Biochemist: What are we starting from?

Structural biologist: The target is a toprim domain-containing protein from Spiroplasma, possibly just one domain of it: MFVCLFCHNDLRDQTKLCVVSNFFDIIKIEATKVFNGVYHVLNGEINVKNGITPDKLTFPALESRMNDKIIKEVIIAVGATFEGEVTAQYLKTFLQSFDIKISRLAQGIPIYWWFFRLLLMR

The binder is a nanobody, numbered sequentially along its chain rather than by an antibody scheme: QVQLVESGGGLVQAGGSLRLSCAASGYTDSIVITGWFRQAPGKEREGVAAMFSSDGSTLYADSVKGRFTISRDKGKNTVYLQMDSLKPEDTATYYCAALLRTGPGRFPVQWGQGTQVTVSS

Here is the predicted structure of the unmutated complex.
């Protein structure tokens, strides 16, 4: 089940999308109170050894969402593991065909530094 | 429709080097990601390095950063893993794998047979 908690909230910036691996990452990001966009949950990460390929994640829903041309910026906030880095790079390649700004959380940065980077990217 | 063949494994002393090769054949244009994985006895298979076909971008597991280098030849049909400063804990069977895209929503994974790397102290 995928939940877009903020997609119908007029107070949220509908042009900024944060892509996360799981729902609990939203809770962590929301706790900082510095991000005012909307979220997309992949519901996992690409994992070749376990057969978790892009078609088993929510990439089709992400593509449909990007085709609406509302999103102008994507922040990639997937994990810092090997699988997370594979997923982040796949996301970057996947999103290059859209006319958007792409940024990502640097590996090893504490989450509050990630949020400072997000604020500075305005 | 893609076949992967690894080579280059063997026995080496700690501190030594080996270069693994992964030769791809068949419909290699379908390859999205080529990766190296390893499995030591009694342990789960783990990712070591990956290369994206589109732009040549590389990724490494933390345990091998600065020691291992993934690369490819001019034709992009052979991917290499240069392993330097080898340690006994690098001892494992090394596998090449490719994530393919063969059509809309079709992403099969292809594995090689594996090649043994043994690092003696």
């Amino acid at each position: 089940m995928f939940v877009c908690l903020f997609c119908h909230n007029d107070l949220r910036d509908q042009t900024k999308l944060c892509v996360v691996s799981n729902f609990f990452d939203i809770i962590k990001i929301e706790a900082t109170k510095v991000f005012n966009g909307v979220y997309h949950v992949l519901n996992g990460e690409i994992n070749v050894k376990n057969g978790i390929t892009p078609d088993k994640l929510t990439f089709p829903a992400l593509e449909s969402r990007m085709n609406d041309k509302i999103i102008k910026e994507v922040i990639i906030a997937v994990g810092a593991t090997f699988e997370g880095e594979v997923t982040a790079q796949y996301l970057k390649t996947f999103l290059q065909s859209f006319d958007i700004k792409i940024s990502r959380l640097a590996q090893g940065i504490p989450i509050y530094w990630w949020f400072f980077r997000l604020l500075l990217m305005r | 429709q893609v076949q992967l063949v690894e080579s280059g494994g063997g026995l080496v002393q700690a501190g030594g080097s080996l270069r693994l090769s992964c030769a791809a054949s068949g419909y290699t244009d379908s390859i999205v990601i080529t990766g190296w994985f390893r499995q030591a006895p009694g342990k789960e298979r783990e990712g070591v390095a990956a290369m994206f076909s589109s732009d040549g971008s590389t990724l490494y597991a933390d345990s091998v950063k600065g020691r291992f280098t993934i690369s490819r030849d001019k034709g992009k049909n052979t991917v290499y893993l240069q392993m330097d400063s080898l340690k006994p804990e690098d001892t494992a069977t090394y596998y090449c794998a490719a994530l393919l895209r063969t059509g809309p929503g079709r992403f099969p994974v292809q594995w090689g047979q594996g090649t043994q790397v043994t690092v003696s102290s």

Nothing here is measured; the structures and the effects on binding all come from computation.

Biochemist: How does the nanobody sit?

Structural biologist: Its CDR1 and CDR2 lie against a target helix carrying E85, V86, Q89 and Y90, with binder S57 hydrogen-bonding to Q89. CDR3 covers target T53, P54 and D55. Framework residues F37 and W111 rest on the target loop bearing V48 and K49, and that lysine also forms a salt bridge with binder E44 and a backbone hydrogen bond with binder R45.

Biochemist: The first trial is S54I, in CDR2, where the serine only grazes target T93. What happens?

Structural biologist: It ranks lower than the starting design, which remains our baseline. No reliable pose emerges, so there are no new contacts to explain the drop.

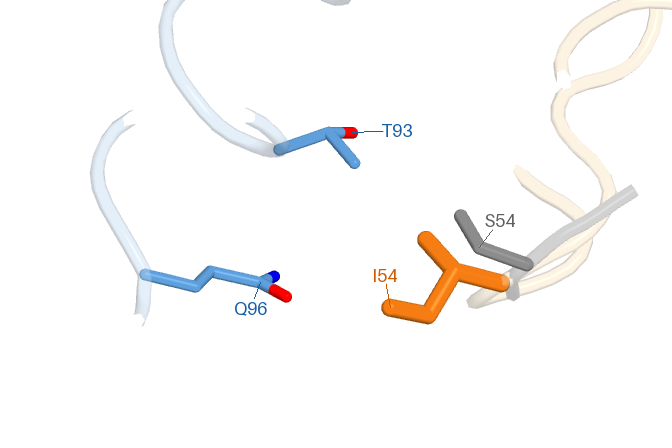
S54I near target T93 and Q96, with the old side chain gray, the new one orange and target residues blue. Throughout, dashed lines are the polar contacts of just the one model drawn; the text counts only contacts that most of the models share.

Biochemist: Also in CDR2, F52 lies against target V86, Q89 and Y90. What about F52V?

Structural biologist: Predicted binding is much weaker, and the complex has no dependable arrangement. Valine is probably too short to cover the helix surface that the ring spans.

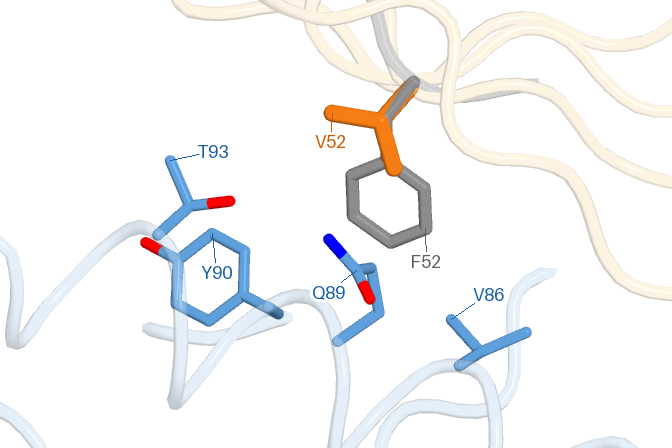
F52V overlaid on the baseline pose, beside target V86, Q89, Y90 and T93.

Biochemist: And F52W, against those same three residues?

Structural biologist: The predicted effect is strongly negative, again without a trustworthy pose. Tryptophan stays aromatic, but its double ring may be too large for the space.

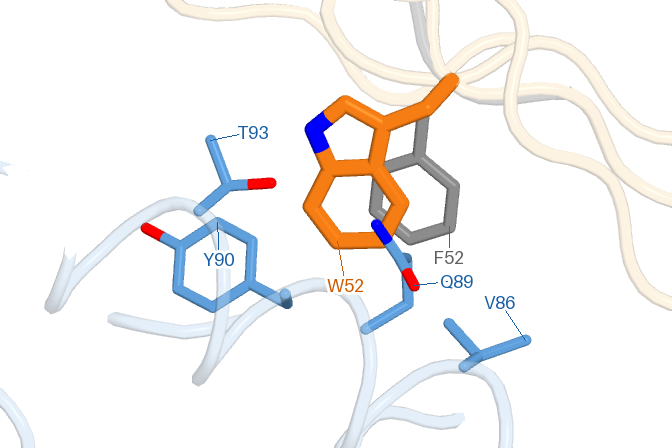
F52W placed on the baseline pose, with target V86, Q89, Y90 and T93.

Biochemist: What does F52M do on that patch?

Structural biologist: It ranks far lower, and its placement is uncertain too. Methionine is hydrophobic and similar in size, which suggests that the flat, rigid shape of phenylalanine matters.

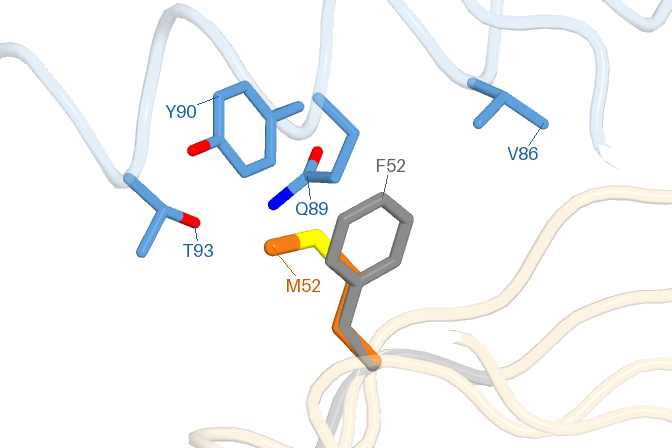
F52M superimposed on the baseline pose, near target V86, Q89, Y90 and T93.

Biochemist: In CDR3, F107 rests on target T53, P54 and D55. How does F107Y fare?

Structural biologist: It is predicted to be deleterious. Tyrosine touches the same residues, so the contacts don't account for the loss. The added hydroxyl may be costly to shield from water.

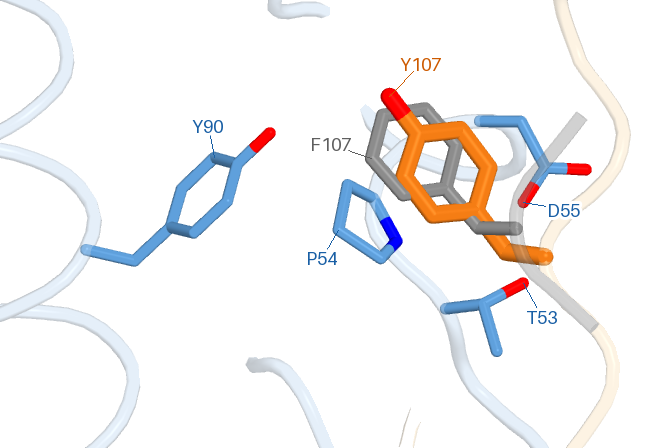
F107Y with target T53, P54, D55 and Y90.

Biochemist: Its CDR3 neighbor L99 leans on target T53 and P54. What about L99H?

Structural biologist: Predicted binding is far weaker, with no convincing pose. A polar imidazole is probably a poor substitute for leucine against the nonpolar proline ring.

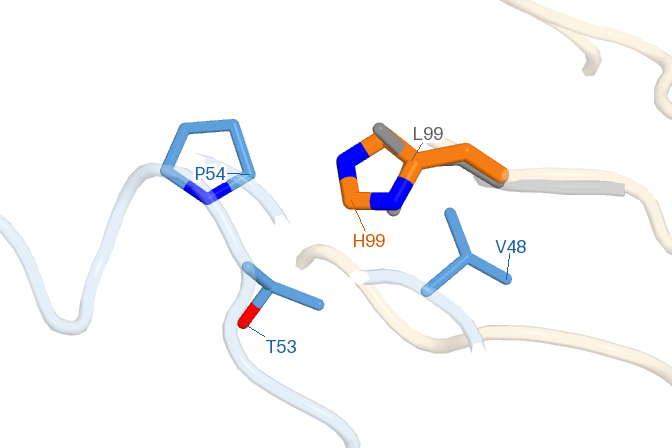
L99H laid onto the baseline pose, with target V48, T53 and P54.

Biochemist: P108, also in CDR3, has no consistent contact with the target. What comes of P108T?

Structural biologist: The predicted effect is positive, and P108T joins the baseline. Threonine only brushes target T53, which hardly explains the gain. Removing proline's backbone constraint may let the loop settle more comfortably.

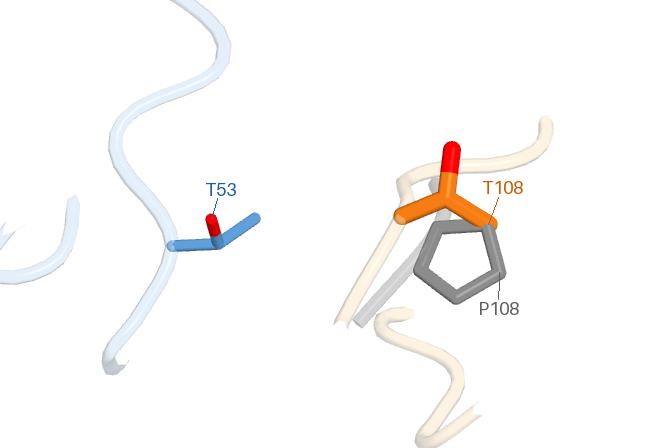
P108T beside target T53.

Biochemist: On that baseline, F107 still covers target T53, P54 and D55. What does F107M do?

Structural biologist: It ranks much lower. Methionine keeps those partners and adds a backbone hydrogen bond to D55. Around target K49, binder E44 regains its salt bridge and R45 packs closer, while F37 loses contact. Binder F52 also lets go of target V86. Perhaps a flexible chain braces the interface less well than a ring.

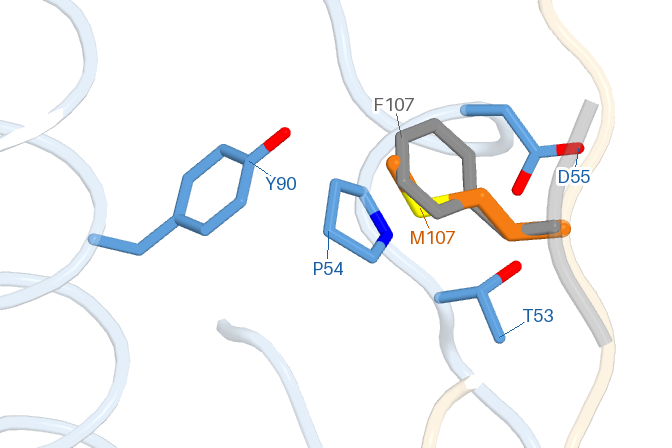
F107M among target T53, P54, D55 and Y90.

Biochemist: In CDR1, I33 just skims target V86. What about I33T?

Structural biologist: That is predicted to be neutral, so the baseline keeps isoleucine. Threonine makes no lasting target contact, while binder L59 picks up target F82. The isoleucine was probably contributing little.

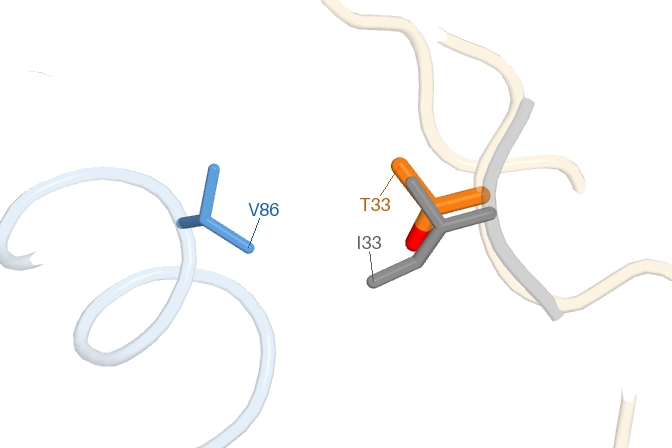
I33T near target V86.

Biochemist: Suppose F107Y is made with T108 present, the phenylalanine still on target T53, P54 and D55?

Structural biologist: Predicted binding is weaker here too. Tyrosine holds those contacts and hydrogen-bonds to target Y90, and binder E44, R45 and F37 shift around target K49 as they do with methionine. The new bond may not repay the hydroxyl's lost interactions with water.

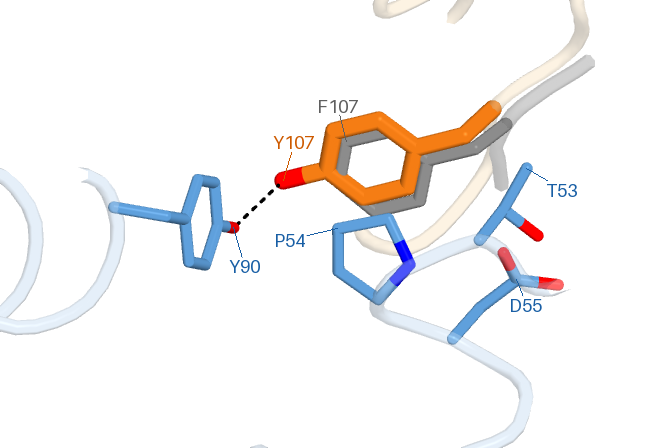
F107Y in the P108T design, with target T53, P54, D55 and Y90.

Biochemist: And F52V on this baseline, replacing the ring that meets target V86, Q89 and Y90?

Structural biologist: It is predicted to be highly deleterious, and again no pose can be trusted. The altered CDR3 apparently cannot make up for the missing ring.

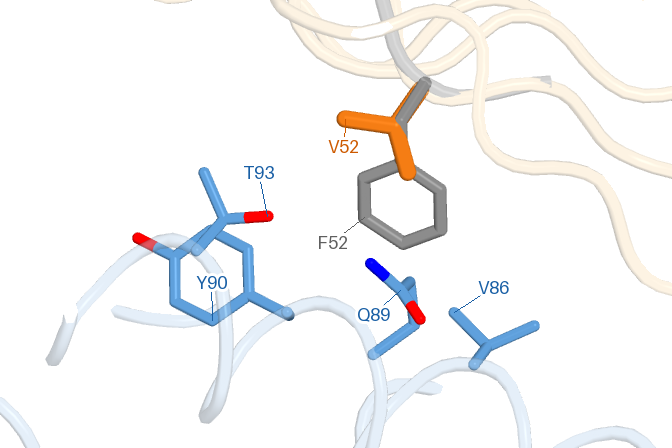
F52V overlaid on the pose of the P108T design, with target V86, Q89, Y90 and T93.

Biochemist: L59, in CDR2, sits against target E85 and V86. How does L59V turn out?

Structural biologist: It ranks higher and is carried forward with P108T. Valine keeps both partners and also meets target F82. A compact, branched side chain may let this part of the nanobody nestle closer to the helix.

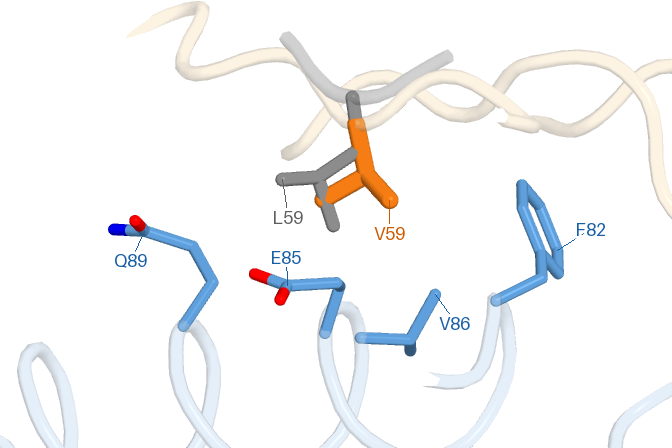
L59V with target F82, E85, V86 and Q89.

Biochemist: Binder S54 still makes only glancing contact with target T93. What does S54I do now?

Structural biologist: Predicted binding is essentially unchanged, so serine stays. Isoleucine does pack against T93 this time, but to no benefit. Given its earlier loss, the edit seems to depend on its background, and it helps in neither.

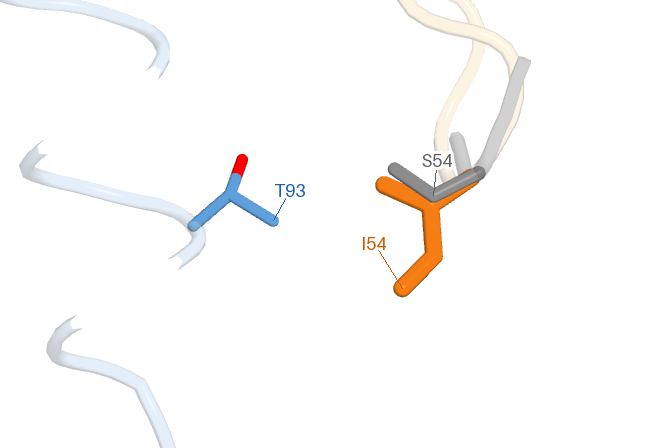
S54I next to target T93.

Biochemist: A50, in CDR2, lightly touches target F82 and V86. What about A50Y?

Structural biologist: The predicted effect is negative. Tyrosine presses on target V48, F82 and V86. Elsewhere, binder V32 meets target Y90, binder A61 meets F82, and the E44 salt bridge returns, but binder F37 loses F82. The bulky ring may displace packing that fitted better.

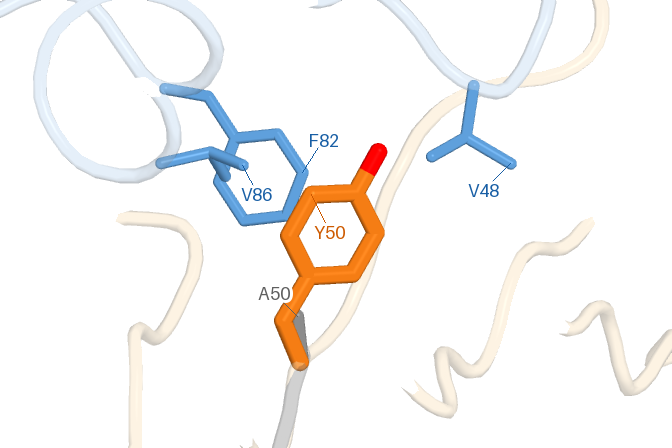
A50Y with target V48, F82 and V86.

Biochemist: Back to I33, with its faint contact to target V86. What does I33F give?

Structural biologist: Predicted binding is stronger, and the edit enters the baseline. Phenylalanine reaches target I46, V48 and V86. Binder V32 also settles on target Y90, though F37 leaves target K49. The ring probably fills a hydrophobic gap between the target's loop and helix that isoleucine left open.

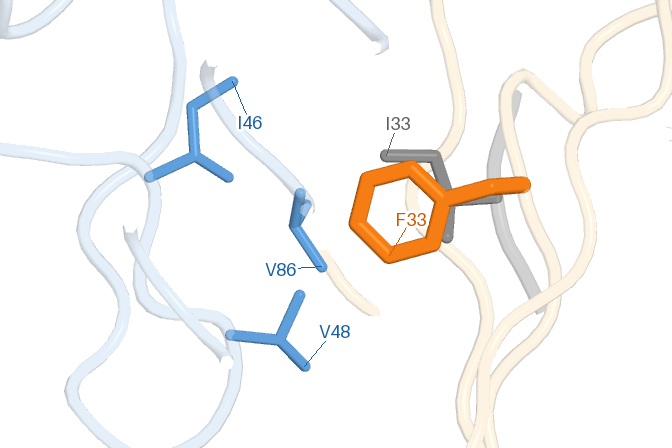
I33F with target I46, V48 and V86.

Biochemist: V59 lies against target F82, E85 and V86. How about V59W?

Structural biologist: It ranks far below the baseline and yields no credible pose. With valine also preferred to leucine, this spot probably has little room for bulk.

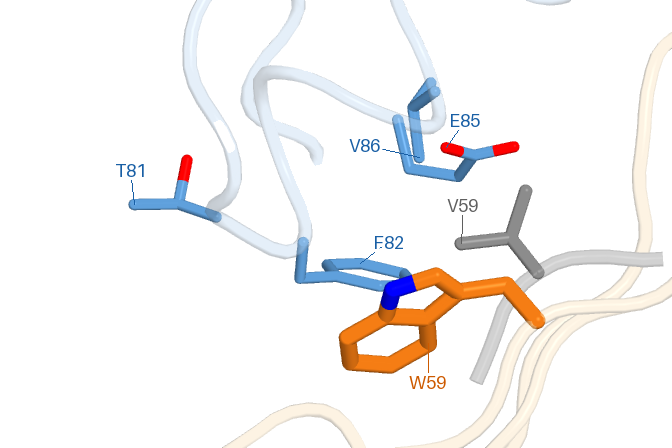
V59W near target T81, F82, E85 and V86.

Biochemist: F33 contacts target I46, V48 and V86. What happens with F33D?

Structural biologist: The edit is predicted to be severely deleterious. Aspartate loses I46 and V48 and scarcely reaches V86, although binder F37 regains target K49. Since small, uncharged threonine was tolerated in place of isoleucine, burying a charge here probably adds to the cost of losing the ring.

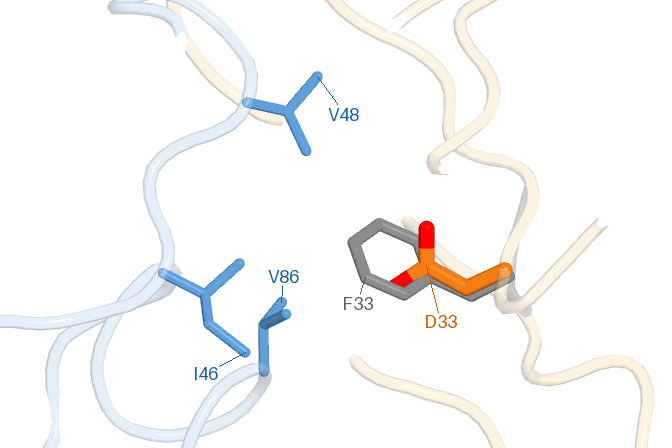
F33D beside target I46, V48 and V86.

Biochemist: Which design comes out on top overall?

Structural biologist: The one carrying I33F, L59V and P108T. It ranks far higher than the start and has a confidently predicted interface: QVQLVESGGGLVQAGGSLRLSCAASGYTDSIVFTGWFRQAPGKEREGVAAMFSSDGSTVYADSVKGRFTISRDKGKNTVYLQMDSLKPEDTATYYCAALLRTGPGRFTVQWGQGTQVTVSS

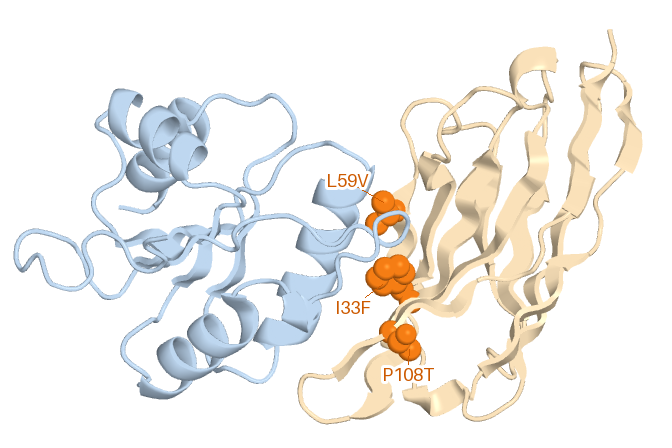
The whole final complex, with the target pale blue, the binder pale orange and the side chains that differ from the start as orange spheres.

Biochemist: So what does this target want from a binder?

Structural biologist: The predictions favor closely fitted hydrophobic side chains. Phenylalanine is preferred at three binder positions: 33, against target I46, V48 and V86; 52, against target V86, Q89 and Y90; and 107, against target T53, P54 and D55. Leucine suits position 99, beside target P54, and compact valine suits 59, beside target F82. Threonine is favored over proline at 108, perhaps through loop shape.

Binder F37, V109 and W111 cover target V48, V32 rests on target Y90, and S57 and R45 supply hydrogen bonds, though none of these positions was varied.

The predictions argue against a negative charge at 33, histidine at 99, large rings at 50 or 59, and even conservative replacements at 52 or 107. On this surface, an extra contact or hydrogen bond appears to matter less than the right shape.